# Substitutions in a nanobody against polyhydroxyalkanoic acid synthase

The target is polyhydroxyalkanoic acid synthase from Myxococcota, possibly a single domain of it: MGLKHEIHHGLEPDLAKKAIDKAMEAYSARFADYNPRFEWKSDSRGELGFKAKGVTVDGSIEIVGSKILVDLDVPFLLRVFKGKAMDVIDREVKKWVEKARNGEI

The starting binder is a 118-residue nanobody, numbered sequentially along the chain: EVQLVESGGGLVQAGGSLRLSCAASGSTARIVIARWYRQAPGKQRELVASIDDGGTTTYVDSVKGRFTISRDNAENTLYLQMNSLKPEDTAVYYCWDLKQGRTVQGYWGQGTQVTVSS

The site on the target runs from a helix (D21, M24, E25, S28, A29) through a loop (A32, D33, N35, P36) into a strand (R37, F38, E39). All structures and binding outcomes here are computer predictions, not measurements. Each round makes one substitution in the parent, the best design so far.

## Round 1

Problem: How does W96M, in the binder's CDR3, affect the design?

Solution: It ranks far lower, and the parent stays. W96 rests against target A29 and A32, whereas the methionine variant has no reliable pose. These small alanines probably need a broad, rigid ring to cover them.

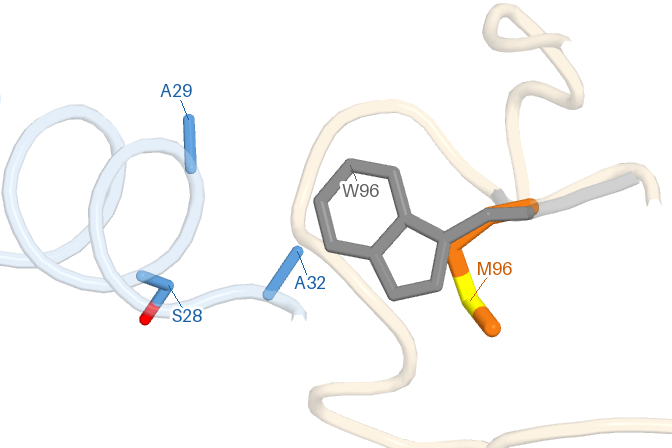
W96M laid onto the parent's pose, with the old side chain gray, the new one orange and target S28, A29 and A32 blue. These views use one predicted model apiece and draw its polar contacts as dashes; a bond that most other predictions lack is treated as absent in the text.

## Round 2

Problem: What follows from Q100R in CDR3?

Solution: Predicted binding is much stronger, and this becomes the parent. Q100 hydrogen-bonds to target E25, while arginine forms salt bridges with both D21 and E25 and packs against D21. Its length and charge seem well suited to this acidic helix face. Nearby, binder R102 gains a salt bridge with target E39, and binder T103 trades packing on E39 for a hydrogen bond.

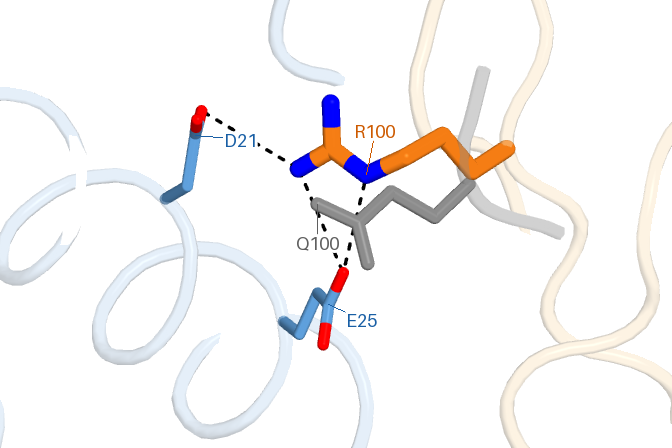
Q100R with target D21 and E25.

## Round 3

Problem: How does V104Y, also in CDR3, fare?

Solution: It comes out far behind in the prediction. Tyrosine keeps valine's packing on target E25 and F38 and its backbone hydrogen bond with F38, and adds a bond to D21's backbone. However, binder R100 loses its salt bridge to E25, and T103 its hydrogen bond to E39. The large ring may displace its neighbors.

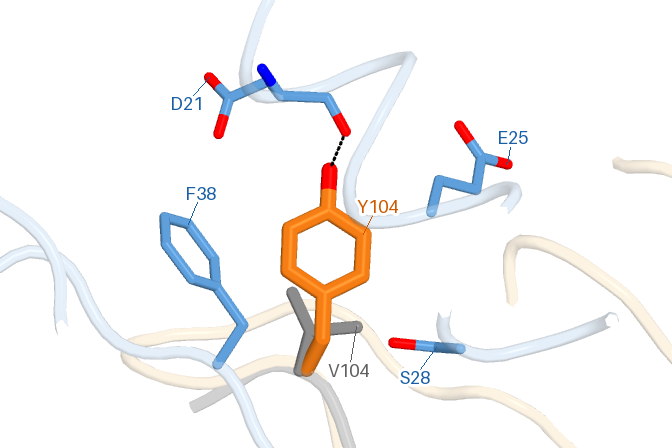
V104Y with target D21, E25, S28 and F38.

## Round 4

Problem: What does V104I do?

Solution: The ranking is about level, so valine stays. Isoleucine preserves valine's contacts and also reaches target M24, but that extra contact brings no clear benefit.

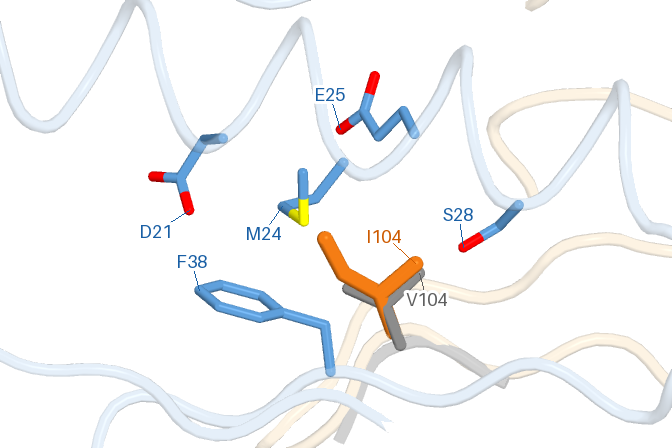
V104I with target D21, M24, E25, S28 and F38.

## Round 5

Problem: How does V104L compare with the parent?

Solution: It is a better predicted binder and is carried forward. Leucine adds target M24 to the packing on E25 and F38 and keeps the backbone bond. Isoleucine has the same contacts, so they cannot explain the difference. Leucine branches farther from the backbone and may fit this largely nonpolar spot more comfortably.

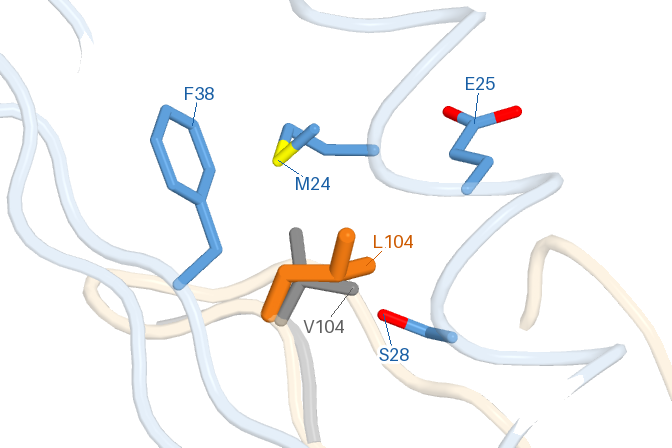
V104L with target M24, E25, S28 and F38.

## Round 6

Problem: What is the effect of R35Y in CDR1?

Solution: The variant ranks far lower. Binder R35 packs against target A29 and hydrogen-bonds to its backbone, while tyrosine retains only the packing. The loss suggests that arginine's reach to the backbone oxygen matters.

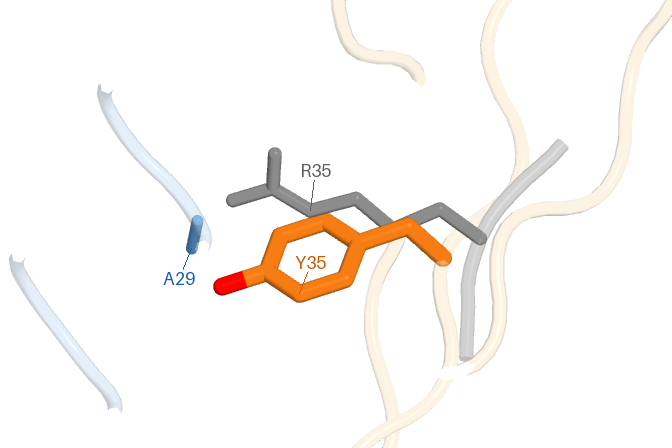
R35Y with target A29.

## Round 7

Problem: What happens with L104T?

Solution: Predicted binding is much weaker. Leucine lies against target M24, E25 and F38, but with threonine the complex cannot be placed with confidence. Since the similarly sized valine is tolerated, the polar hydroxyl is the likely liability.

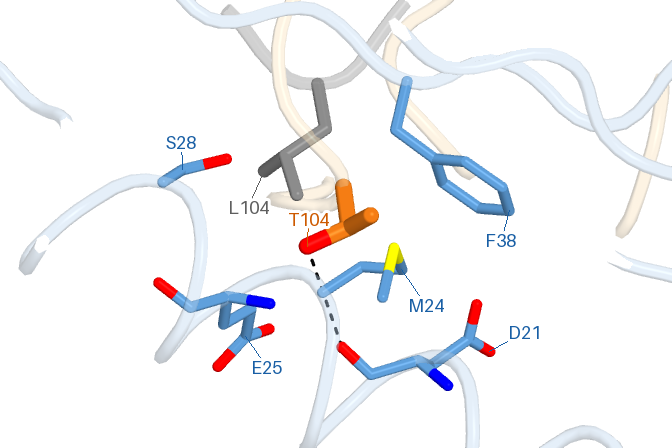
L104T with target D21, M24, E25, S28 and F38.

## Round 8

Problem: Does V32M, in CDR1, alter the prediction?

Solution: It hardly moves, and valine is retained. Both side chains touch target E25, and methionine's added length finds no new partner.

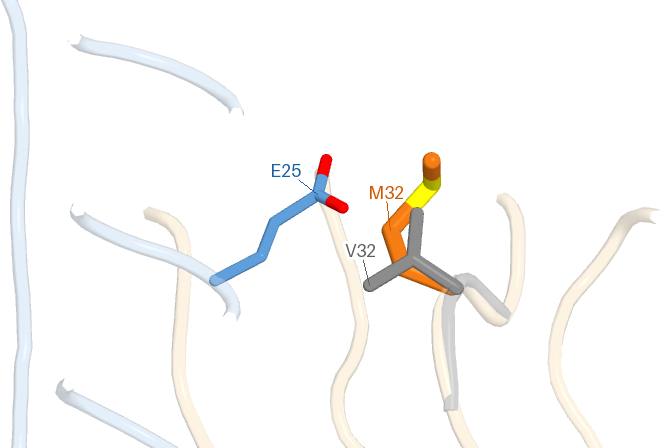
V32M with target E25.

## Round 9

Problem: Where does L98N, in CDR3, rank?

Solution: It ranks far below the parent. L98 sits against target E25 and S28, and asparagine leaves the pose uncertain. Although those target residues are polar, their carbon atoms probably favor a nonpolar cover.

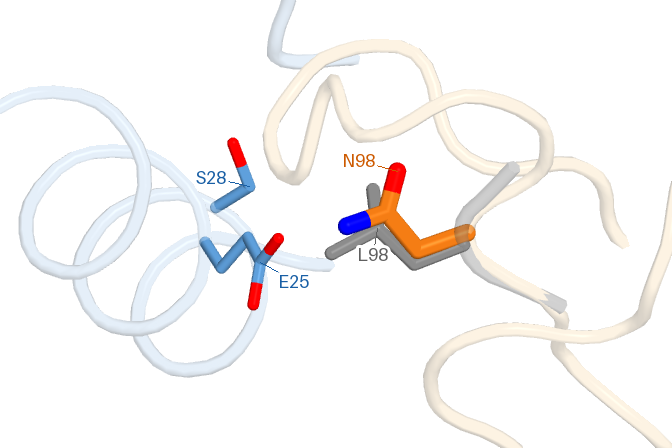
L98N laid onto the parent's pose, with target E25 and S28.

## Round 10

Problem: What comes of I33D in CDR1?

Solution: It is a poorer predicted binder. Isoleucine only grazes target E25 and A29, and aspartate grazes A29 alone. Binder R35 also loses its hydrogen bond and packing with A29. The new negative charge may draw that arginine away or sit badly near E25.

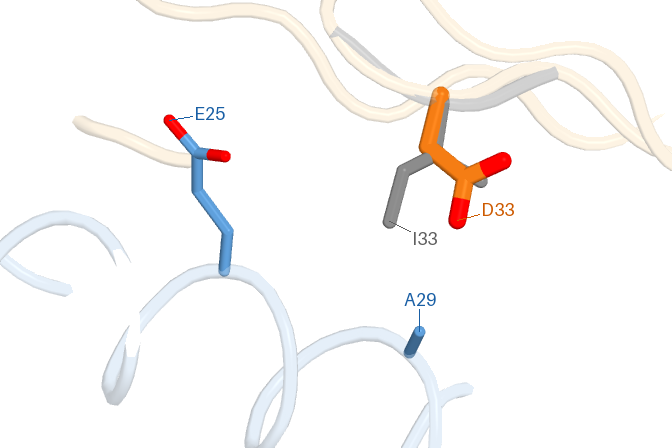
I33D with target E25 and A29.

## Round 11

Problem: How does R102K, in CDR3, perform?

Solution: Predicted binding is essentially unchanged, so arginine stays. In the current parent, R102 simply packs against target E39. Lysine does the same and adds a salt bridge, which apparently counts for little.

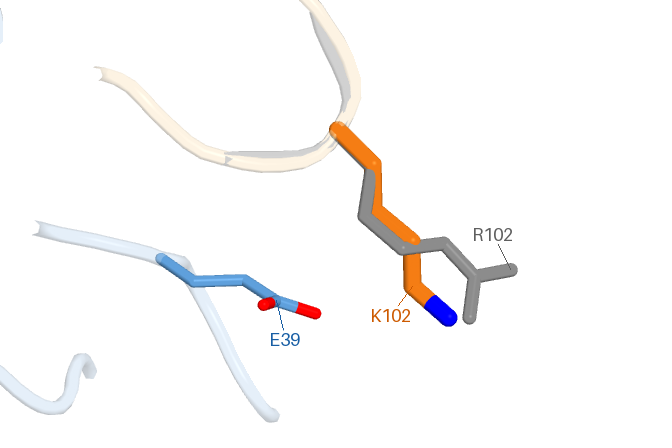
R102K with target E39.

## Round 12

Problem: What does L98S do to the design?

Solution: It comes out far behind in the prediction, and no dependable pose emerges. Serine is small and polar, so it presumably cannot replace leucine's packing against target E25 and S28.

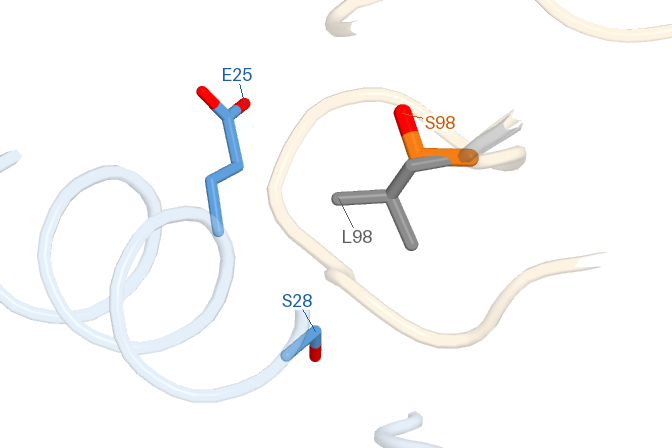
L98S laid onto the parent's pose, with target E25 and S28.

## Round 13

Problem: How does L98F fare?

Solution: It is expected to be a much weaker binder, again without a trustworthy pose. Phenylalanine is nonpolar but may be too bulky for the space beside target E25 and S28. Together with asparagine and serine, it suggests that both shape and nonpolar character matter here.

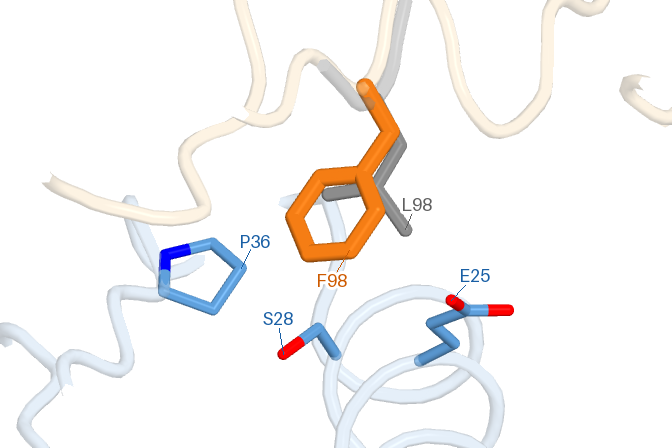
L98F with target E25, S28 and P36.

## Round 14

Problem: What is the result of G106E in CDR3?

Solution: The design ranks far lower. Glycine just brushes target N35 and P36, while the glutamate variant has no well-defined placement. There may be no room for a side chain, or the binder's loop may need glycine's flexibility.

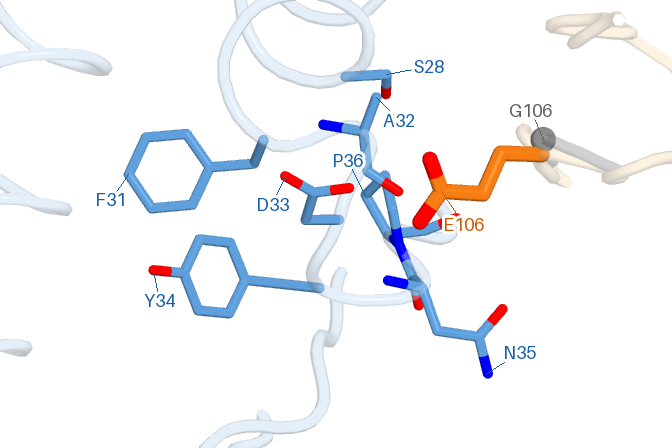
G106E laid onto the parent's pose, with target S28 and the stretch from F31 to P36.

## Round 15

Problem: Does K99R, in CDR3, make a difference?

Solution: It ranks about even with the parent and is not kept. Neither side chain makes a lasting contact with the target. A salt bridge appears between binder R30 and target E25, without an evident payoff.

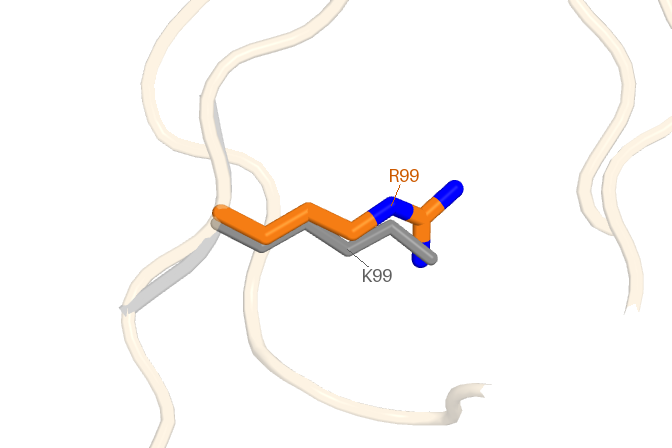
K99R, with no target residue near enough to be drawn.

## Round 16

Problem: How does L104R affect the design?

Solution: Predicted binding is far weaker. Arginine keeps both contacts with target F38 and forms salt bridges with D21 and E25, but gives up leucine's packing on M24 and E25. Binder R100 also loses its hold on D21. The two arginines probably compete for the same acids, while the nonpolar spot is less well filled.

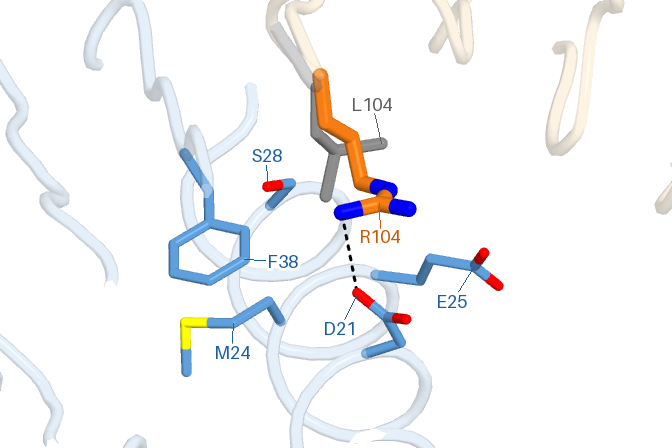
L104R with target D21, M24, E25, S28 and F38.

## Round 17

Problem: What does the charge reversal R102E do?

Solution: The ranking stays about the same, and the parent stands. Packing on target E39 gives way to two negative charges in proximity, while binder Q105 gains contact with target R37. With arginine, lysine and glutamate all ranking alike, charge here seems unimportant.

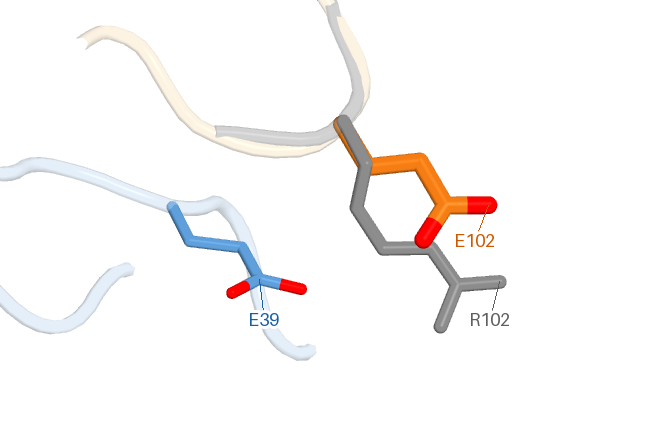
R102E with target E39.

## Round 18

Problem: What is the effect of R100G?

Solution: It is a poorer predicted binder. R100 forms salt bridges with target D21 and E25, packs against D21 and hydrogen-bonds to its backbone. Glycine keeps none of these, supporting the inference that arginine's side chain helps anchor the binder.

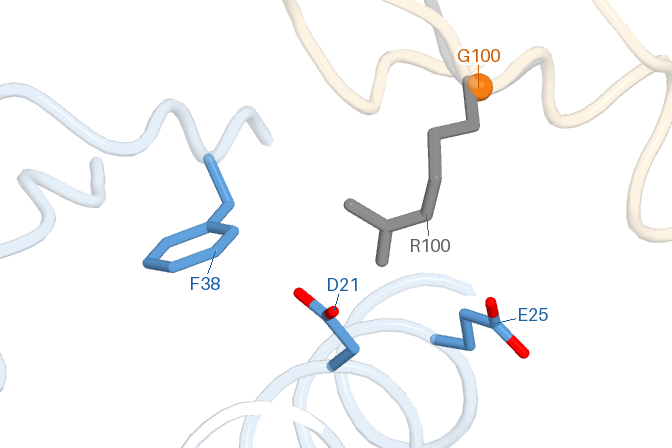
R100G with target D21, E25 and F38.

## The best design

The best design carries Q100R + V104L. It ranks far higher than the start, and its predicted interface is confident.

Its sequence is: EVQLVESGGGLVQAGGSLRLSCAASGSTARIVIARWYRQAPGKQRELVASIDDGGTTTYVDSVKGRFTISRDNAENTLYLQMNSLKPEDTAVYYCWDLKRGRTLQGYWGQGTQVTVSS

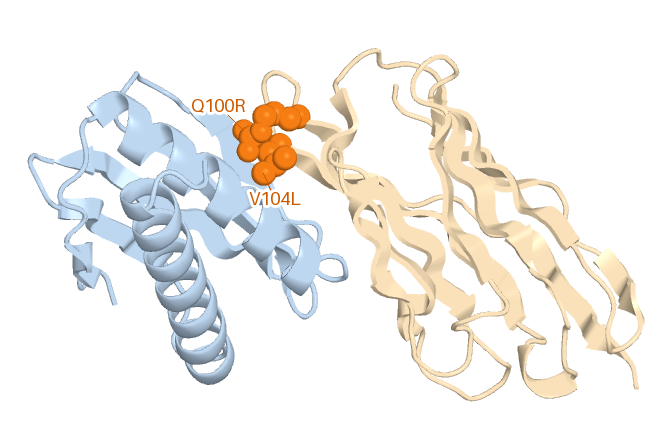
The final complex, with the target pale blue, the binder pale orange and the side chains that differ from the start as orange spheres.

## What this target wants

The predictions favor an interface carried mainly by CDR3. Arginine at binder position 100 pairs with target D21 and E25. At 104, a nonpolar aliphatic side chain, preferably leucine, packs against target M24, E25 and F38 while the backbone bonds to F38. Binder L98 covers target E25 and S28, and binder W96 covers target A29 and A32.

Outside CDR3, the predictions favor keeping binder R35 for its bond to the backbone of target A29. In the framework, binder R45 forms a salt bridge with target D33, and binder W108 contacts target A32 and D33, though neither is varied here.

The substitutions to avoid, by these predictions, are polar or aromatic residues at binder positions 98 and 104, methionine at 96, tyrosine at 35, and acids at 33 or 106. Positions 32, 99 and 102 tolerate the changes tried. An added salt bridge is no guarantee of stronger predicted binding, especially when it comes at the cost of existing contacts.